Side-chain choices in a minibinder against a GreA/GreB C-terminal domain

The target, the C-terminal region of a GreA/GreB transcription elongation factor from Rhodobacterales: MSSIHHTRLPSSANTLGPKARSHKWSILPEADYRQLQHHLNQCESTGRPASLLLSHVLLHKLMTLEPVDNVYAGDLVTGGCQVAYSVDQKPASSGLLVHRARSGGASGVIPVSSLLGATLIGMRTGQRAPLLHEDGTIGTLSVLSVTHPG

The starting design, a 68-residue minibinder with two helices: SKKLKRLIRLLIRFIIWTLIFAKEAYKQFKAQDSEKDRRRVRAYFRMMGKRFKRLARRIIKDIKEELQ

The site centred on a target helix presenting Leu52, Leu53, His56, Val57, Leu59, His60, Met63 and Thr64. The binder's second helix lay along it, forming salt bridges to the target's Glu44 and Glu66, while its first helix also reached a neighbouring target patch around Pro130, Leu132 and Ile138. Every structure and binding outcome here came from prediction, and none was measured. Each trial mutated the running best, initially the starting design.

Trial 1. The binder received glycine in place of Ala31 and glutamine in place of Ala43; the alanines had grazed the target's Lys24 and Met63, respectively. One would expect this variant to bind about as tightly as the running best, which was retained. Gly31 had no lasting contact, Gln43 rested on Met63, and the binder's Arg40 gained a hydrogen bond to the Met63 backbone, with no evident net benefit.

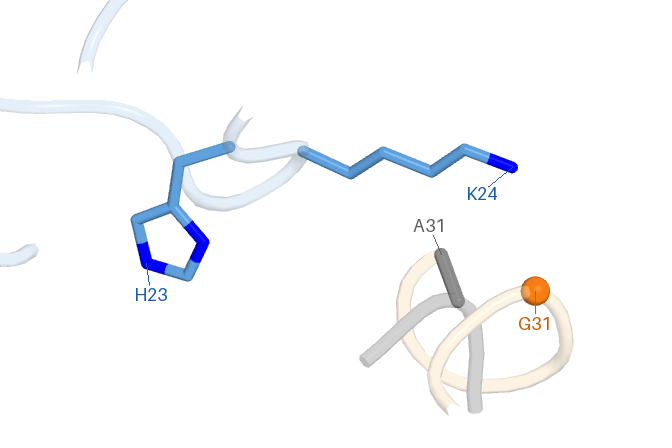
Glycine in place of Ala31 near target His23 and Lys24, with the old side chain gray, the new residue orange and target residues blue. These views use one predicted model apiece and draw its polar contacts as dashes; the description keeps to bonds found in a majority of the models.

Trial 2. Phenylalanine went in place of Arg40, which had lain against the target's Trp25 and paired with its Glu66. The resulting interface was predicted to be far less stable, and the mutation was dropped. No reliable bound arrangement emerged. Losing the positive charge opposite Glu66 was a plausible cause.

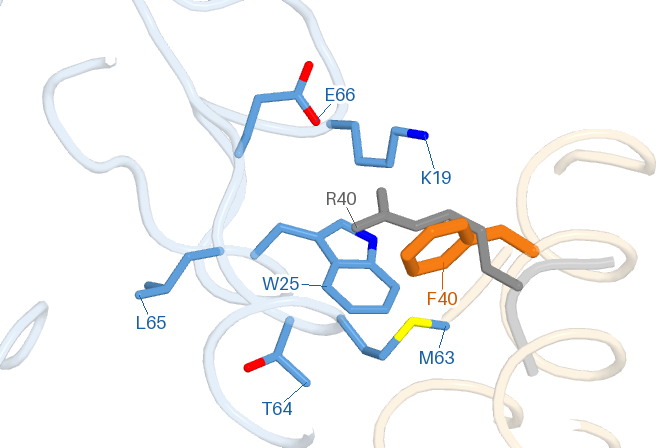
Phenylalanine in place of Arg40, with target residues including Trp25, Met63, Thr64 and Glu66.

Trial 3. This trial put asparagine in place of Gln32, which had touched the target's Trp25, and phenylalanine in place of Met48, which had nestled among its His56, Leu59 and His60. As modelled, the binder bearing both engaged the target far less tightly than the running best and was set aside. Its placement was too uncertain to assign contacts. A rigid ring may have fitted poorly where flexible methionine had sat, but neither mutation was tested alone.

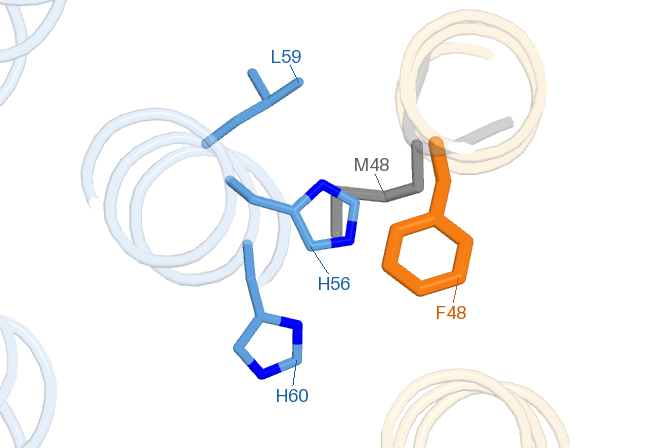
Phenylalanine in place of Met48, overlaid on the earlier design's pose beside target His56, Leu59 and His60.

Trial 4. Alanine went in place of Phe21, a first-helix residue lying against the target's His60. When binding was computed, the variant bound more strongly and became the running best. Ala21 still touched His60, and the binder's Trp17 now reached that histidine while leaving the target's Ile138. The binder's Arg13 and Glu24 also gained contacts with target Glu134 and Pro130, respectively. The large ring had probably crowded this part of the interface.

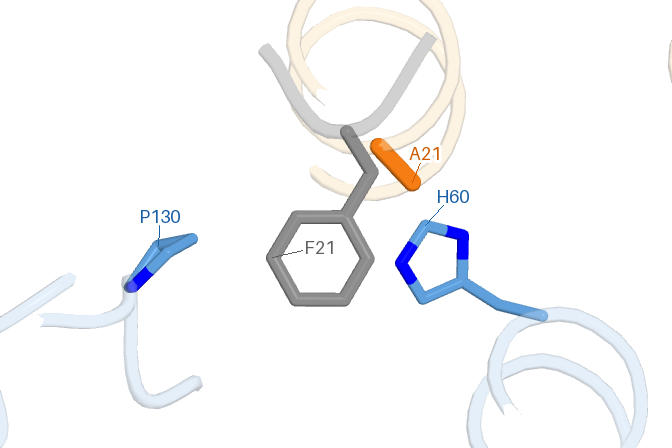
Alanine in place of Phe21, beside target His60 and Pro130.

Trial 5. Next came aspartate in place of Tyr44, which had hydrogen-bonded to the target's His60 and covered His60, Met63 and Thr64. With this swap the design ended up a far weaker binder in the prediction, so tyrosine stayed. The variant could not be placed with confidence. A short, charged side chain presumably could neither cover that surface nor tolerate burial against it.

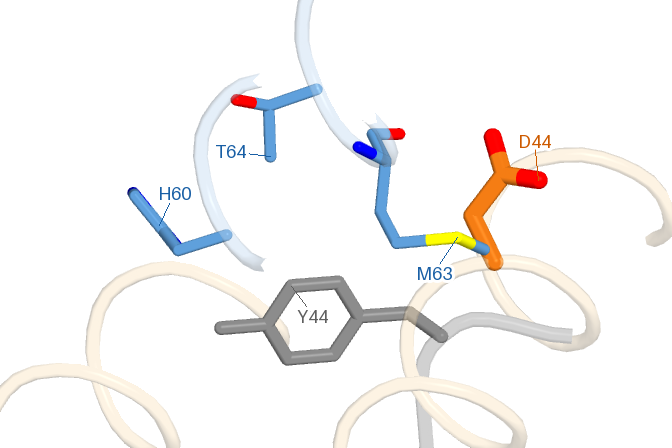
Aspartate in place of Tyr44, overlaid on the earlier design's pose beside target His60, Met63 and Thr64.

Trial 6. Alanine went in place of Arg13, which in the running best had touched the target's Leu53, Leu132 and Gly136, formed a salt bridge with Glu134 and hydrogen-bonded to the backbone of His133 and Glu134. The variant was expected to bind more tightly, and it was carried forward. Ala13 sat against target Gly136 and Ile138, and the binder's Arg9 gained a hydrogen bond to the backbone of target Asp135, although binder Ile20 lost target Ile138 and binder Arg58 lost target Gly47. A close fit against this loop may have been worth more than arginine's polar bonds, which compete with water.

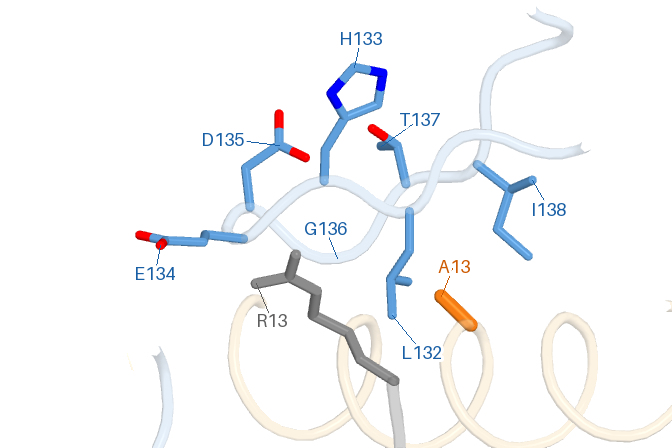
Alanine in place of Arg13, beside the target segment from Leu132 to Ile138.

Trial 7. The binder received phenylalanine in place of Ile16, which had leaned on the target's Ile138, and serine in place of Asp37, which had no consistent partner. The modelled interface was more stable, and both mutations joined the running best. Phe16 only brushed Ile138 and Ser37 had no lasting contact, but binder Gln28 gained a hydrogen bond to target Ser26, and binder Lys36 a salt bridge to target Glu66. Removing a negative charge beside Lys36 might have favored that pairing, though the two mutations were not separated.

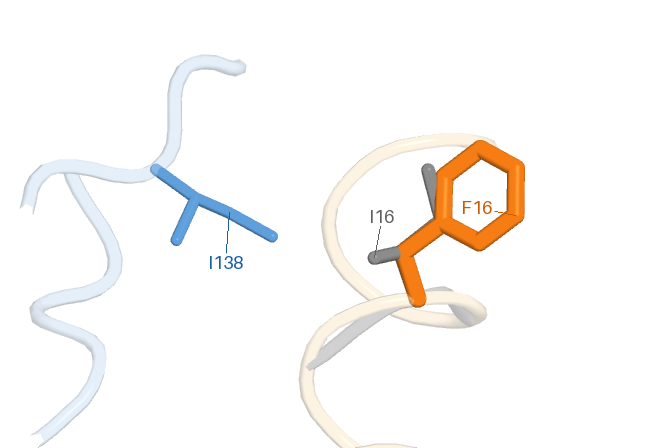
Phenylalanine in place of Ile16, beside target Ile138.

Trial 8. Arginine went in place of Tyr44, which had kept its hydrogen bond to the target's His60 and its contacts with Met63 and Thr64. The binder bearing arginine was predicted to engage the target far less tightly and was not kept. Arg44 lay on target Leu59 and Met63, away from His60, and the whole binder shifted. Despite some new contacts, its Trp17 lost target Leu132 and a hydrogen bond to the Pro130 backbone, and its Arg9 let go of target Asp135. As with aspartate, a charged group seemed a poor substitute for the neutral aromatic ring.

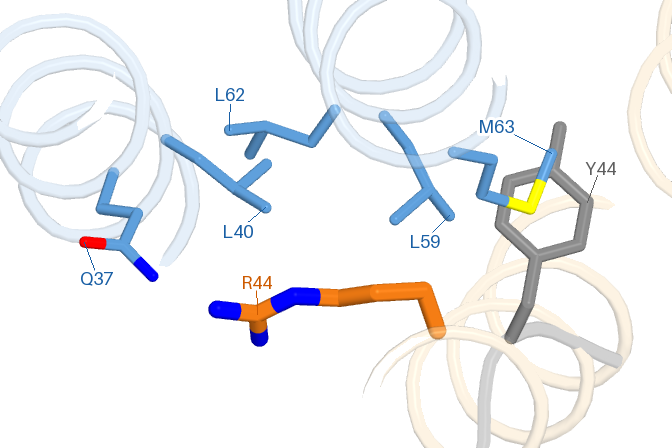
Arginine in place of Tyr44, with the old binder overlaid on the new pose near target Leu59, Leu62 and Met63.

Trial 9. This trial put glutamate in place of Ala43, at the fringe of the target's Met63. Assessed by computation, the variant bound about as strongly as the running best, which stood. Glu43 made fuller contact with Met63, as glutamine had, suggesting that this edge position accepted longer side chains without profiting from them.

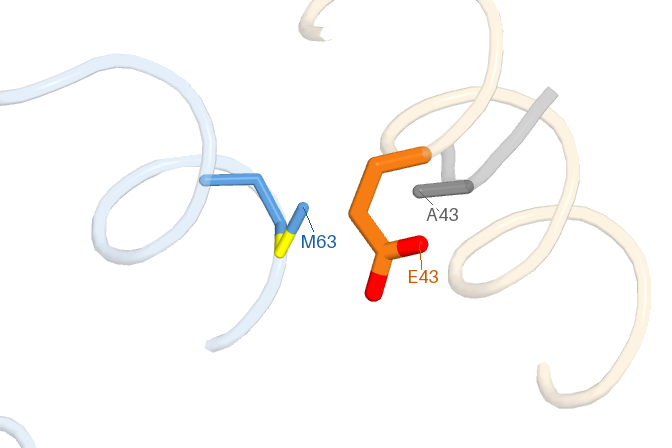
Glutamate in place of Ala43, beside target Met63.

Trial 10. Isoleucine went in place of Leu55, a second-helix residue resting on the target's Leu52 and Leu53. The swap yielded a stronger predicted binder, which became the running best. Ile55 kept Leu52 and met target His56 instead of Leu53, while the binder's Arg58 lost a hydrogen bond to the backbone of target Gly47. Branching nearer the backbone may have matched this surface better while keeping the contact hydrophobic.

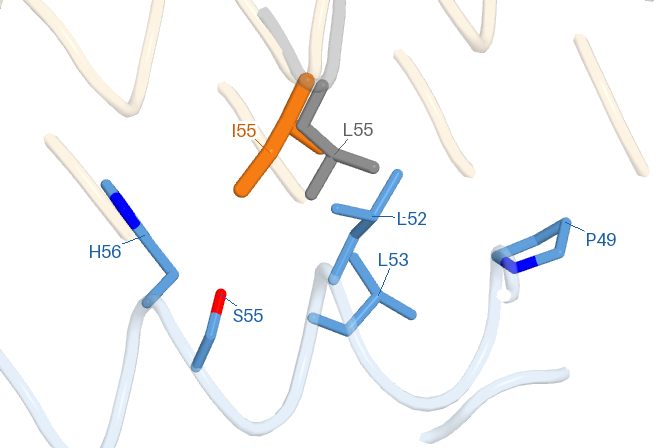
Isoleucine in place of Leu55, with target residues including Leu52, Leu53 and His56.

Trial 11. Next came lysine in place of Arg58, which had lain on the target's Leu52. One would expect binding about as tight as that of the running best, so arginine remained. Lys58 kept the contact, although the binder's Gln28 no longer rested against target Ser26. Either side chain could presumably offer its hydrocarbon stem to the leucine.

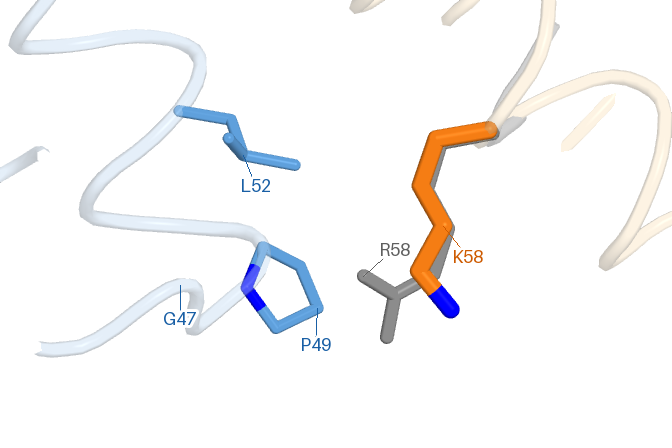
Lysine in place of Arg58, near target Gly47, Pro49 and Leu52.

Trial 12. Isoleucine went in place of Met48, still seated among the target's His56, Leu59 and His60. The computed interface was about as stable as before, and methionine was retained. Ile48 touched the same residues, while binder Gln28 lost its packing against target Ser26. The site appeared to accept either medium-sized nonpolar side chain.

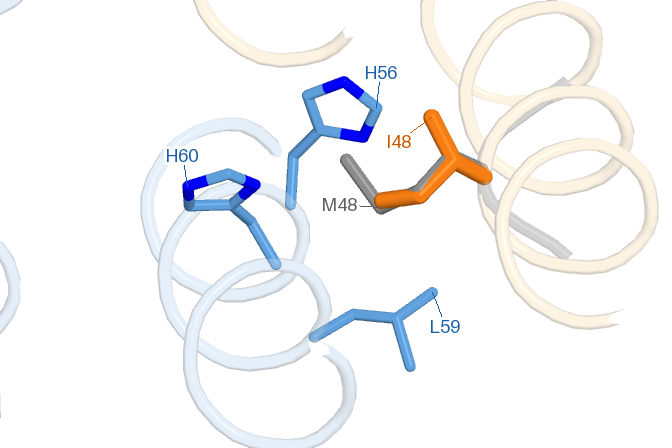
Isoleucine in place of Met48, among target His56, Leu59 and His60.

Trial 13. The binder received methionine in place of Arg54, which had only skimmed the target's Leu52. In the model it engaged the target about as tightly as the running best, which was unchanged. Met54 was just as marginal a contact, so its hydrophobicity probably had little surface to act on.

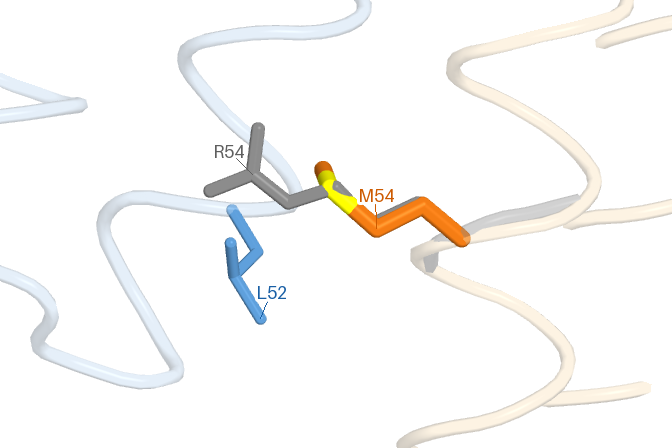
Methionine in place of Arg54, near target Leu52.

Trial 14. Leucine went in place of Phe14, which had spanned the target's Leu53 and His56. Predicted binding was about as strong as for the running best, and phenylalanine stayed. Leu14 held His56 but not Leu53, and binder Gln28 again lost its packing against target Ser26. An aromatic ring seemed dispensable here.

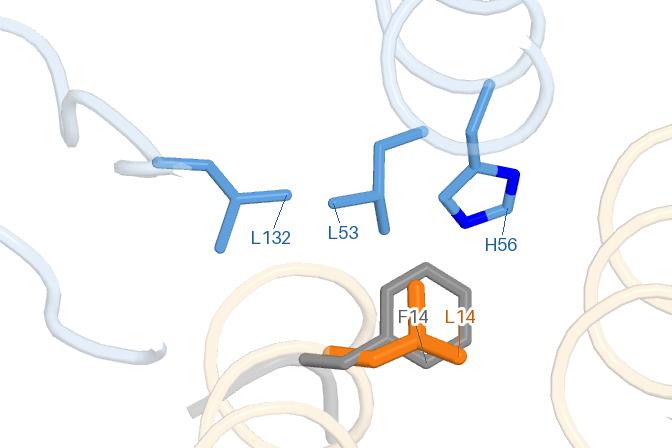
Leucine in place of Phe14, near target Leu53, His56 and Leu132.

Trial 15. This trial put glutamine in place of Ala21, which had touched the target's His60, and arginine in place of Gln32, by now without a regular partner. With these swaps the design was predicted to bind much like the running best, and neither was kept. Gln21 hydrogen-bonded to His60 and reached target Pro130, while Arg32 brushed the target's Arg21, His23 and Trp25. Binder Arg58 regained its hydrogen bond to target Gly47 and binder Gln28 lost its bond to target Ser26, so gains and losses may have cancelled.

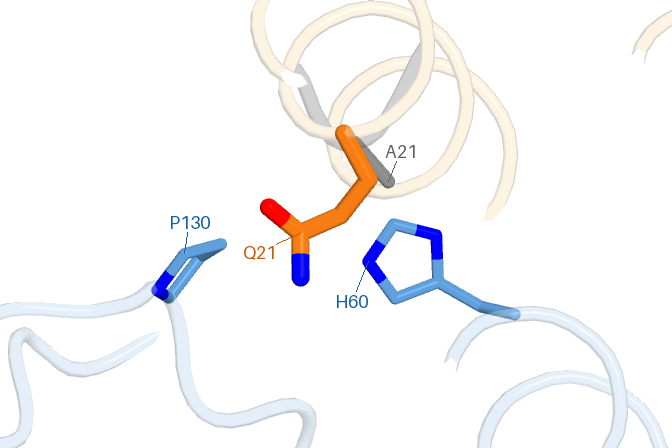
Glutamine in place of Ala21, beside target His60 and Pro130.

Trial 16. Glutamine in place of Ala21, beside target His60, was now paired with histidine in place of Gln28, which had hydrogen-bonded to the target's Ser26 and the backbone of its Thr64. The variant was expected to bind about as tightly as the running best, which stood. Gln21 made the same contacts as before, and His28 exchanged the hydrogen bonds for packing against target His23 and Trp25. This rim of the site seemed to allow either arrangement.

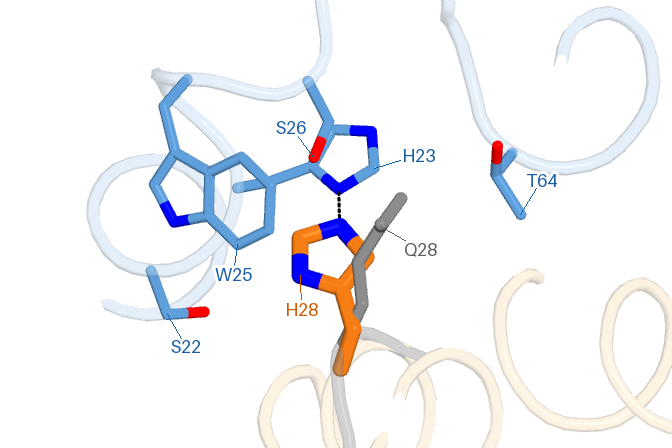
Histidine in place of Gln28, with target residues including His23, Trp25, Ser26 and Thr64.

Trial 17. Glutamine in place of Ala21 returned with lysine in place of Arg51, which had formed a salt bridge with the target's Glu44, hydrogen-bonded to its Ser55 and lain along His56 and Leu59. The predicted interface was about as stable as before, and neither mutation was adopted. Lys51 kept the salt bridge and packing but not the hydrogen bond, Gln21 again bonded to target His60, and binder Gln28 lost its packing against target Ser26. A long, positive side chain may have been sufficient at position 51.

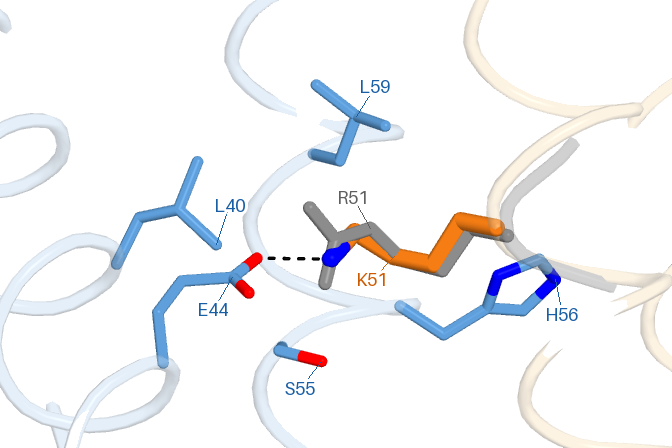
Lysine in place of Arg51, with target residues including Glu44, Ser55, His56 and Leu59.

Trial 18. The binder received glycine in place of Met47, which had rested on the target's Met63, and glutamine in place of Ile55, which had touched its Leu52 and His56. By computation, the variant bound less strongly than the running best and was dropped. Gly47 merely grazed target Leu59, whereas Gln55 kept both contacts and added hydrogen bonds to target Ser55, His56 and the Leu52 backbone. Binder Leu10 and Arg51 lost packing against target Gly136 and Ser55, respectively. Glycine may have cost packing and helix stability, or a buried amide may have been unfavorable; the trial could not distinguish these.

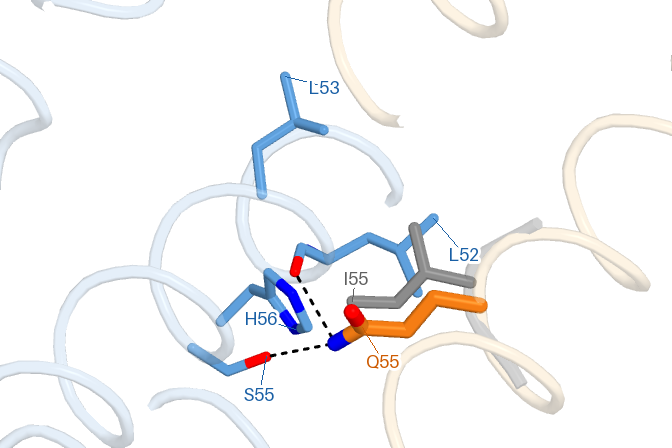
Glutamine in place of Ile55, beside target Leu52, Leu53, Ser55 and His56.

The best design overall was that of trial 10, predicted to bind far better than the start and with a confidently modelled interface. It carried alanine in place of both Arg13 and Phe21, phenylalanine in place of Ile16, serine in place of Asp37 and isoleucine in place of Leu55.

Its sequence: SKKLKRLIRLLIAFIFWTLIAAKEAYKQFKAQDSEKSRRRVRAYFRMMGKRFKRIARRIIKDIKEELQ

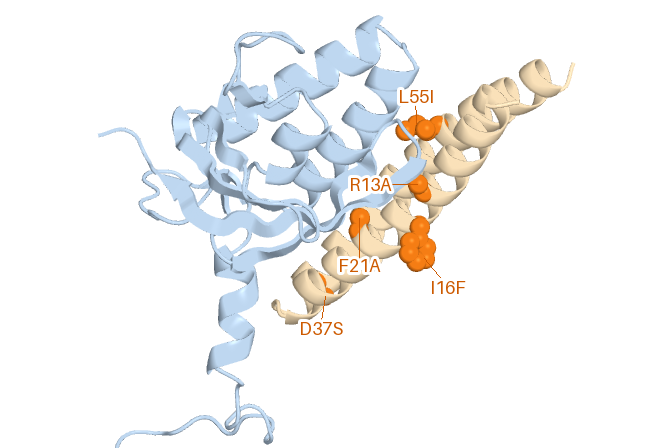
The whole final complex, with the target pale blue, the binder pale orange and side chains that differ from the start as orange spheres.

Against the target's central helix, the predictions favored a largely nonpolar binder face: Tyr44 on the target's His60, Met63 and Thr64, methionine or isoleucine at binder position 48, isoleucine at 55, and phenylalanine or leucine at 14. The binder's Trp17 bridged that helix and the target's Pro130 patch, and its Thr18 hydrogen-bonded to target His56, though neither was varied. Flanking Trp17, less bulk was favored: alanine over arginine at 13, and alanine over phenylalanine at 21, where glutamine also appeared tolerated.

Around this core, the favored designs kept positive side chains at binder positions 36 and 40, near the target's Glu66, and at 51, opposite its Glu44. The substitutions tried at binder positions 43, 54 and 58 made little difference. The predictions argued against a charge at binder position 44 or phenylalanine at 40 and, less certainly because they came in paired mutations, against phenylalanine at 48, glycine at 47 and glutamine at 55. Overall, they seemed to favor a well-fitted shape over additional hydrogen bonds.